The target was the putative toxin component of a bacterial toxin-antitoxin system, a protein of the PIN family, possibly represented here by a single domain. Its binding site was a patch of helices and loops in which aromatic and aliphatic side chains lay among charged ones.

Target sequence: MKENIVFDTNVLISGYLWKGKPRQAIHLVRSGKFSLLYCIDSMDELVRVLSAKFQLDAFEIYRVVLDIKSIGKKITISSKEYPINDDYTDNLFINLALDGNAKIIVSGDSHLFKLGEFKGIEILTVNGFLRRFS

Starting binder, a nanobody (VHH): EVQLVESGGGLVQPGGSLRLSCAASGRDINLKVMAWYRQAPGKGRELVAGIIINGDTNYADSVKGRFTISRDNAKNTLYLQMNSLRPEDTAVYYCAANKKLRPFMFDGDDDELDYWGQGTLVTVSS

The two are predicted to dock like this:
């Protein structure tokens, strides 16, 4: 049975651009144990960062989008929780996990990690995720 | 066409330092990715460090904290500052580059980058 999971934008960026632990985490999702959740807004943020900050062209961004769609599941967000007062973007990942019934968000150094847990949703580092599930 | 020429290699004692340079030349040299690889005798080429046009860097675990990659975009020159050198750092060091940043780069295939230098030998020995 596949478990739903959320990766924040920075984990996805690092995993697609550099060899390392975030990429290992993406490969673990691709192995079939997990379904990577995304929504319109989380995908838009990823595309924007890849284009503006990392200057990938449209074809290379399309390759990333297709890979995420192939290993993931699209969720329509309806929840409006904001347990993190400092950053609405981090609350997006909380609501994605809530509406998608994910119990885990994998995050790098965001203040999502400082939250630790919210309504049964656990926040793990990439290393914590890999230690538990690989 | 892009040409990459490394310099700065040599013989150094353990614990010493070296600074490698890689000069890029050619037509339309907007290189979005540059990297240092190394190849020890009898081994495959391995990534040492990479840098992309926005300044983000990545390092192999074996060199993290000891080596620093940097680039001078105005001079089209890539640098590798190597400190606290060890005998296992002995290798031919190669500069490599690409005009485009692609997802899944550096997946252990050194043919993923389009342009390569000839290499510069670094020997760390007493």
């Amino acid at each position: 049975m596949k478990e739903n999971i959320v990766f924040d934008t920075n984990v996805l960026i690092s995993g697609y651009l550099w060899k390392g632990k975030p990429r290992q985490a993406i490969h673990l999702v691709r192995s079939g144990k997990f379904s990577l959740l995304y929504c319109i807004d989380s995908m838009d943020e990823l595309v924007r960062v890849l284009s503006a900050k990392f200057q990938l062209d449209a074809f290379e961004i399309y390759r990333v989008v297709l890979d995420i769609k192939s290993i993931g599941k699209k969720i329509t967000i309806s929840s409006k929780e904001y347990p993190i007062n400092d950053d609405y973007t981090d609350n997006l990942f909380i609501n994605l996990a809530l509406d998608g019934n994910a119990k885990i968000i994998v995050s790098g150094d965001s203040h999502l990690f400082k939250l630790g847990e919210f309504k049964g949703i656990e926040i793990l580092t990439v290393n914590g995720f890999l230690r538990r599930f690989s | 066409e892009v040409q990459l020429v490394e310099s700065g290699g040599g013989l150094v004692q353990p614990g010493g330092s070296l600074r490698l340079s890689c000069a890029a030349s050619g037509r339309d040299i907007n290189l979005k990715v540059m990297a240092w690889y190394r190849q020890a005798p009898g081994k495959g080429r391995e990534l040492v460090a990479g840098i992309i046009i926005n300044g983000d860097t990545n390092y192999a675990d074996s060199v993290k904290g000891r080596f620093t990659i940097s680039r001078d975009n105005a001079k089209n020159t890539l640098y590798l500052q190597m400190n606290s050198l060890r005998p296992e750092d002995t290798a031919v060091y190669y500069c490599a580059a690409n005009k485009k940043l692609r997802p899944f780069m550096f997946d252990g295939d050194d043919d993923e980058l389009d342009y390569w230098g000839q290499g510069t030998l670094v020997t760390v020995s007493s």

Residues are numbered sequentially along each chain, without an antibody numbering scheme. Every structure and every effect on binding came from computation, and none was measured. Each mutant was made from, and compared with, the running best, initially the starting nanobody.

The replacement P103Q altered a CDR3 proline that rested against target E60, R63 and V64. It was predicted to be severely damaging, and the mutant could not be placed reliably on the target. Proline's compact ring probably both fitted this helical surface and restrained the loop, which a flexible, polar glutamine would do poorly.

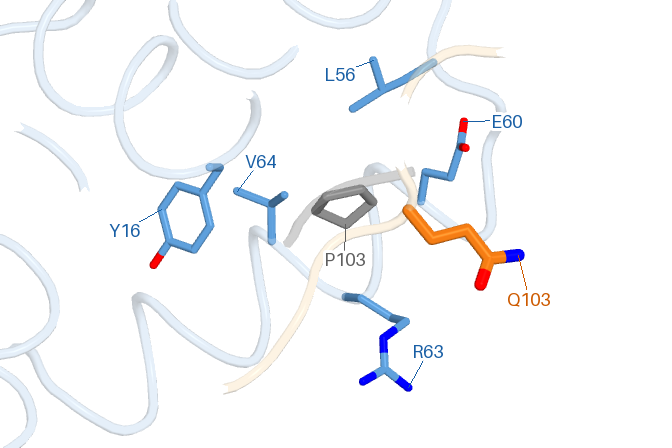
P103Q is shown with the old side chain in gray, the new one in orange, and target Y16, L56, E60, R63 and V64 in blue. Here and below, any dashes link polar atoms that lie close in one sampled model; the text goes by what most predictions agree on, which may be fewer bonds.

In CDR2, D56S shortened an aspartate that lay against target F54. The change was predicted to be neutral and was not retained. Serine only grazed target W18 and F54, suggesting that the aspartate's charge and packing contributed little at this stage.

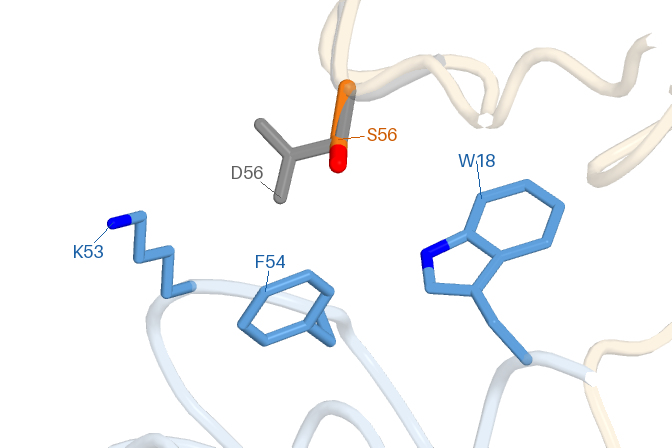
D56S is shown beside target W18, K53 and F54.

N54Y/D107A/G108A spanned two loops. Binder N54 had hydrogen-bonded to the backbone of target K53, binder D107 had formed a salt bridge with target R23, and the adjoining glycine had no steady partner. The combination was predicted to be strongly deleterious. No dependable complex emerged, perhaps because two polar anchors were removed together, although no single replacement could be blamed.

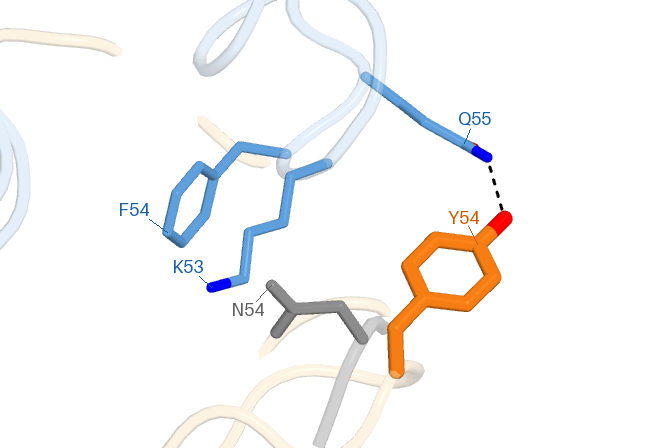
N54Y is shown near target K53, F54 and Q55.

I53R/D56M/R102N replaced a CDR2 isoleucine without a lasting contact, the aspartate beside target F54, and a CDR3 arginine that leaned on target E60. This mutant was predicted to be damaging. Its binding geometry was uncertain, so contacts offered no explanation.

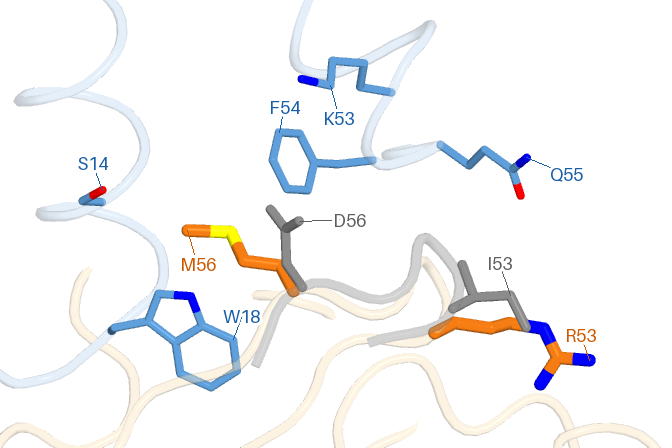
D56M and I53R are shown with target S14, W18, K53, F54 and Q55.

Binder I52, in CDR2, sat against the aromatic rings of target W18 and F54. Exchanging it for its isomer, I52L, was predicted to be advantageous, and this mutant became the running best. Leucine touched the same residues. Because it branches one carbon farther from the backbone, it may have fitted the rings more comfortably with the same hydrophobic bulk.

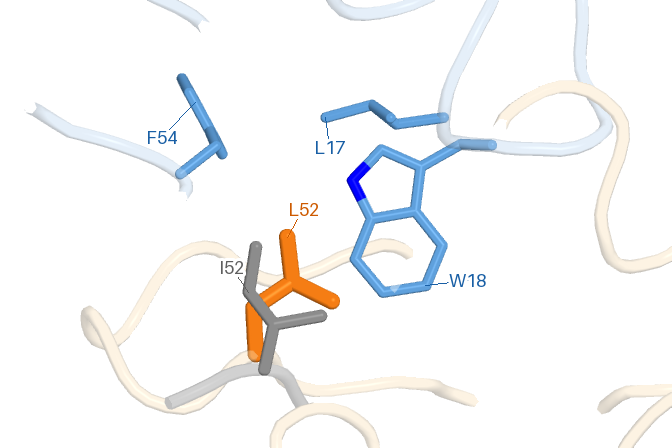
I52L is shown with target L17, W18 and F54.

N54D put an acid in place of the CDR2 amide that bonded to the backbone of target K53 and now also touched target F54. The replacement was predicted to be highly deleterious, leaving no convincing bound arrangement. Asparagine can donate a hydrogen bond to a backbone carbonyl, whereas the similarly shaped aspartate cannot, which was a plausible cause.

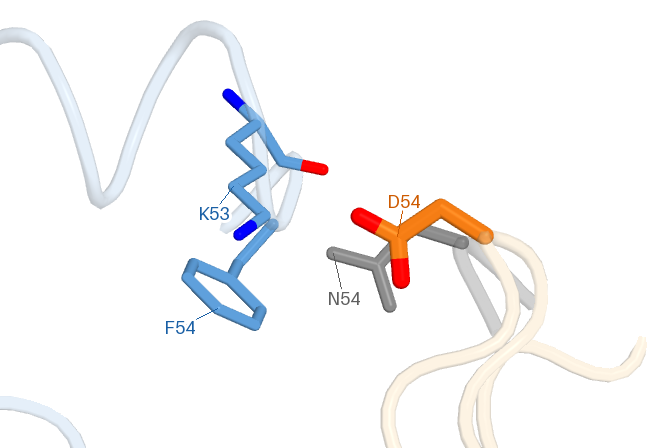
N54D is shown next to target K53 and F54.

In CDR1, K32M removed the charge of a lysine that only brushed target Q55. It was predicted to be severely damaging, and the nanobody's position became uncertain. So faint a contact did not explain the loss, though longer-range attraction to acidic target residues may have mattered.

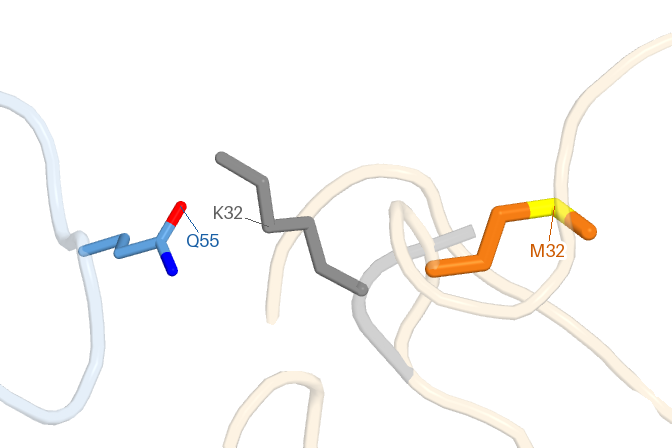
K32M is shown near target Q55, with the mutant laid onto the earlier design's pose.

P103L introduced leucine where the binder's proline nestled among target Y16, E60, R63 and V64. This was predicted to be strongly deleterious, with no well-defined complex. Since a nonpolar chain fared as poorly as glutamine, proline's shape and rigidity seemed more important than hydrophobicity alone.

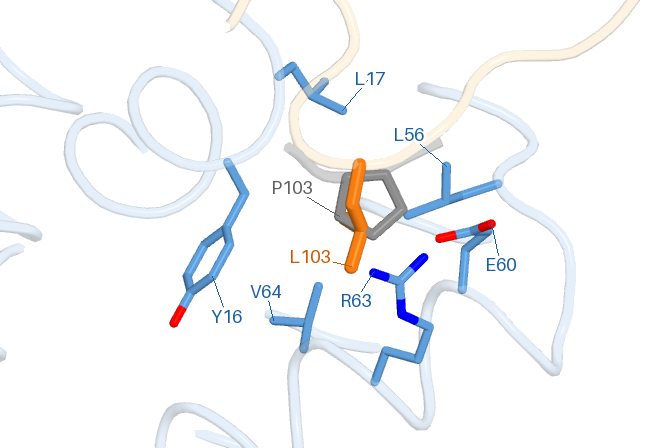
P103L is shown among target Y16, L17, L56, E60, R63 and V64.

N54R placed a long, basic side chain at the binder position that engaged target F54 and the backbone of target K53. The mutant was predicted to be damaging. Arginine made only glancing contact with target A52 and K53, and binder D56 lost a hydrogen bond it had made to target W18. Although a donor, arginine was probably too long to reproduce asparagine's geometry.

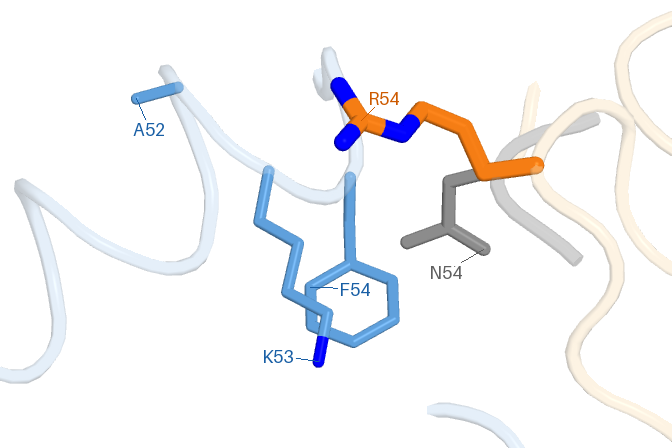
N54R is shown alongside target A52, K53 and F54.

R102T/P103H/F104L changed consecutive CDR3 residues. The arginine had touched target E60, and the proline target Y16, E60, R63 and V64. The phenylalanine had lain against target Y16 and D67 and shared a main-chain hydrogen bond with that tyrosine. Together the replacements were predicted to be severely damaging. No reliable binding mode remained; losing the proline might have sufficed, but the effects were not separable.

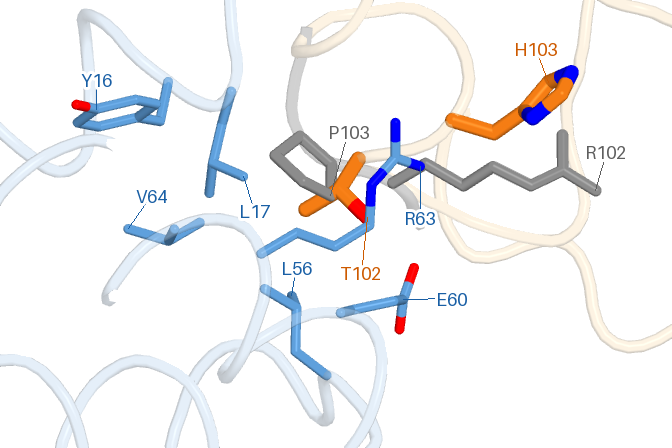
R102T and P103H are shown with target Y16, L17, L56, E60, R63 and V64.

F104Q exchanged only the phenylalanine, with its packing against target Y16 and D67 and its main-chain bond to the former. It was predicted to be highly deleterious, and the complex could not be modelled with confidence. Glutamine offers the same backbone groups, so the missing aromatic ring was the likely cause.

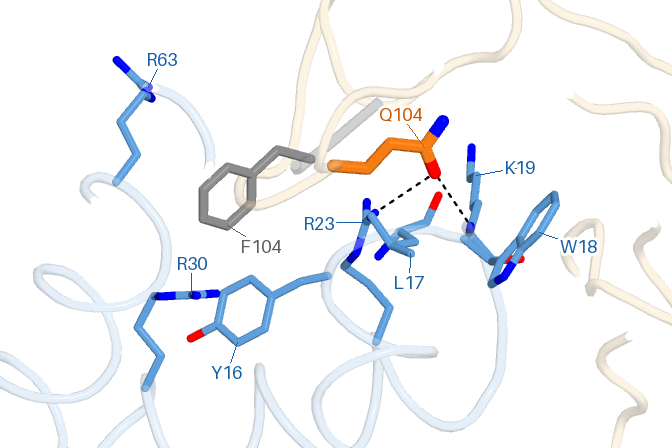
F104Q is shown amid target Y16, L17, W18, K19, R23, R30 and R63.

L101I shifted the branch point of a CDR3 leucine that met a hydrophobic cluster, target L17, F54 and L56. The replacement was predicted to be beneficial and joined I52L in the running best. Isoleucine kept target L17 and L56 but no longer reached F54. Contacts alone did not explain the gain; branching near the backbone may have steadied the loop.

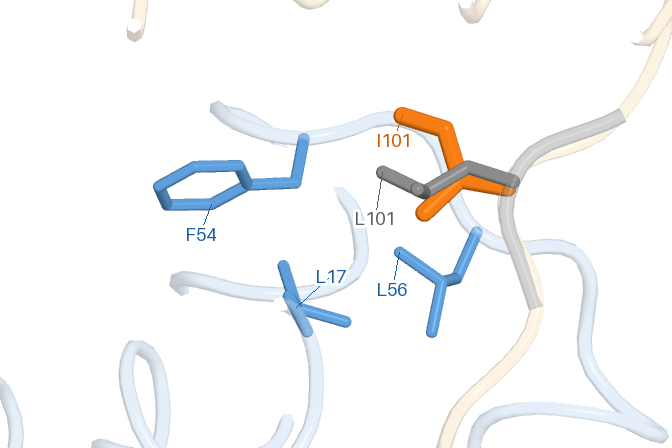
L101I is shown beside target L17, F54 and L56.

I51Y/N54D/D56L altered CDR2, where the isoleucine had skimmed target W18, the asparagine had bonded to the backbone of target K53, and the aspartate had bonded to target W18. The latter two also touched target F54. This mutant was predicted to be strongly damaging. Tyrosine still only skimmed target W18, while the new aspartate and leucine rested on target K53 and F54, respectively, without either hydrogen bond. Binder I101 gained contact with target F54, and binder P103 lost target Y16. N54D, already harmful alone, may have accounted for much of the decline.

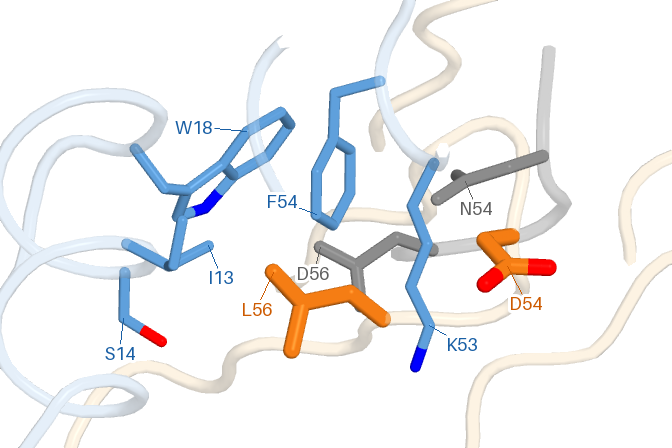
D56L and N54D are shown with target I13, S14, W18, K53 and F54.

F104L, now made alone, substituted an aliphatic side chain for the ring lying against target Y16 and D67. It was predicted to be severely deleterious. Leucine preserved the main-chain bond to target Y16 and touched target Y16 and R23. Binder D107 gained a hydrogen bond to target H27, but binder I101 and R102 parted from target L17 and E60, respectively. The broad, flat ring probably helped to seat the whole loop.

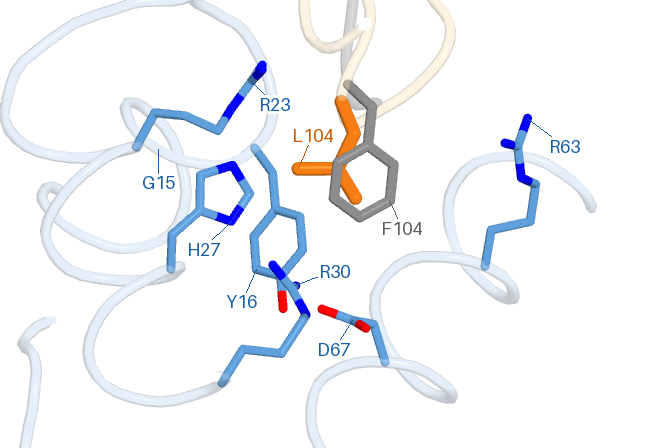
F104L is shown among target G15, Y16, R23, H27, R30, R63 and D67.

K100E/D111G/E112G reversed the charge of a CDR3 lysine paired with target D57 and removed two acidic side chains that had no steady target contact. The combination was predicted to be advantageous and became the running best. Binder E100 formed a salt bridge with target R63, while target E60 gained a salt bridge with binder K32 and a hydrogen bond with the backbone of binder I101. In exchange, binder I101 left target L17, binder R102 and P103 no longer packed against target E60, and binder R102 approached the like charge of target R63. Rearranged charge pairing probably helped, but the glycines could also have contributed by letting the loop adjust.

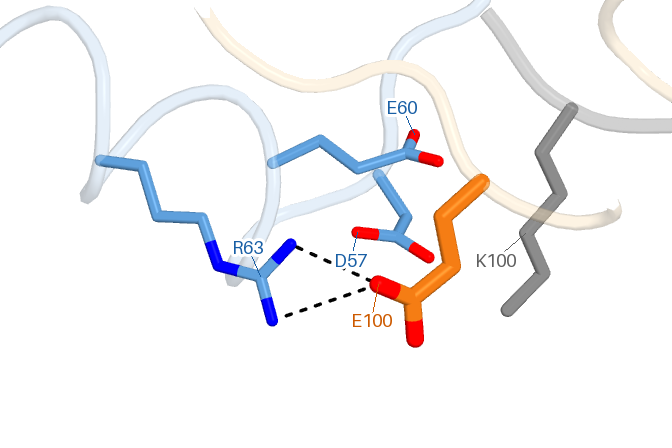
K100E is shown with target D57, E60 and R63.

M105G removed the side chain of a CDR3 residue whose backbone hydrogen-bonded to target R23. The mutant was predicted to be highly damaging and had no trustworthy placement. Glycine could in principle make the same bond, so added flexibility or lost packing within the loop was a likelier cause.

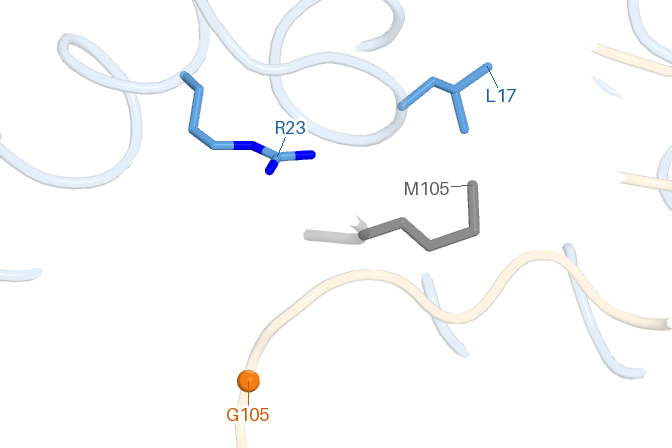
M105G is shown near target L17 and R23, with the mutant laid onto the earlier design's pose.

P103Y put an aromatic ring in place of the proline, which now contacted target Y16, R63 and V64. It was predicted to be deleterious. Tyrosine kept those partners, reached target D67 and made a backbone hydrogen bond with target E60, which binder R102 touched again. However, the salt bridges from binder K32 to target E60 and from binder E100 to target R63 were lost, as was the backbone bond of binder I101, and E100 came near the like-charged target D57. Extra local contact apparently came at the expense of the surrounding polar network.

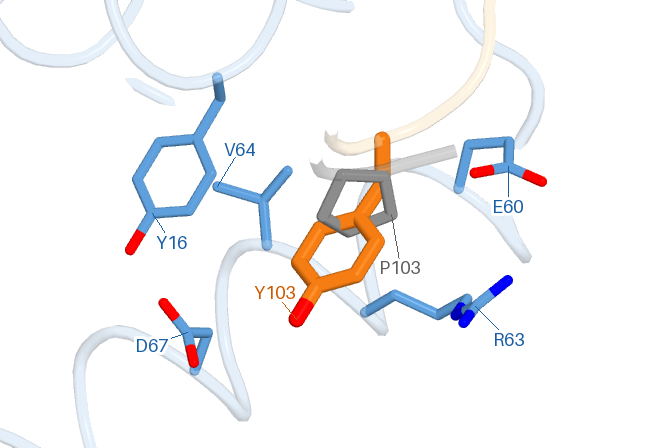
P103Y is shown among target Y16, E60, R63, V64 and D67.

The best design overall carried I52L/K100E/L101I/D111G/E112G. It was predicted to be far better than the starting nanobody, and its interface was modelled with confidence.

Final sequence: EVQLVESGGGLVQPGGSLRLSCAASGRDINLKVMAWYRQAPGKGRELVAGILINGDTNYADSVKGRFTISRDNAKNTLYLQMNSLRPEDTAVYYCAANKEIRPFMFDGDDGGLDYWGQGTLVTVSS

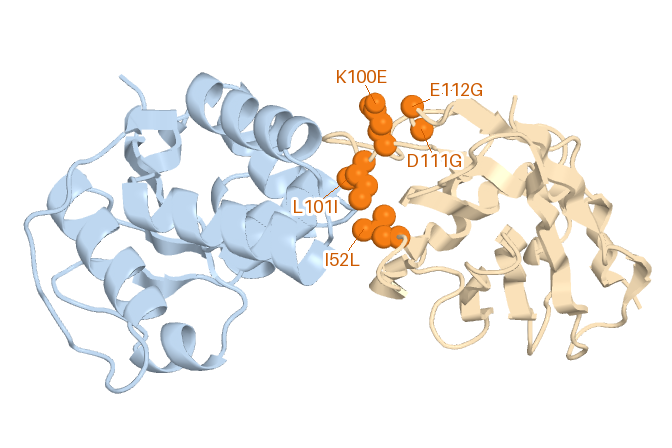
The whole final complex is shown with the target in pale blue, the binder in pale orange, and side chains that differ from the start as orange spheres.

For this target, the predictions favored closely fitted nonpolar side chains bordered by specific polar contacts. In CDR2, that meant leucine at position 52 against target W18 and F54, and a short hydrogen-bond donor, asparagine, at 54 for the backbone of target K53. Binder position 56 accepted serine in the starting design. In CDR3, it meant isoleucine at 101 against target L56, rigid proline at 103 against target Y16, R63 and V64, and aromatic phenylalanine at 104, which finally lay against target Y16, R23, I26, H27 and R30. Binder N58 and F106 also covered target W18, but were never varied.

Around this core, the predictions favored complementary charges: binder K32 facing target D57 and E60, binder E100 facing target R63 (introduced together with glycines at 111 and 112), and binder D107 facing target R23, though that aspartate was never replaced alone. They disfavored a charged residue at binder position 54, loss of the lysine at 32, glycine at 105, and every tested replacement of the rings at 103 and 104.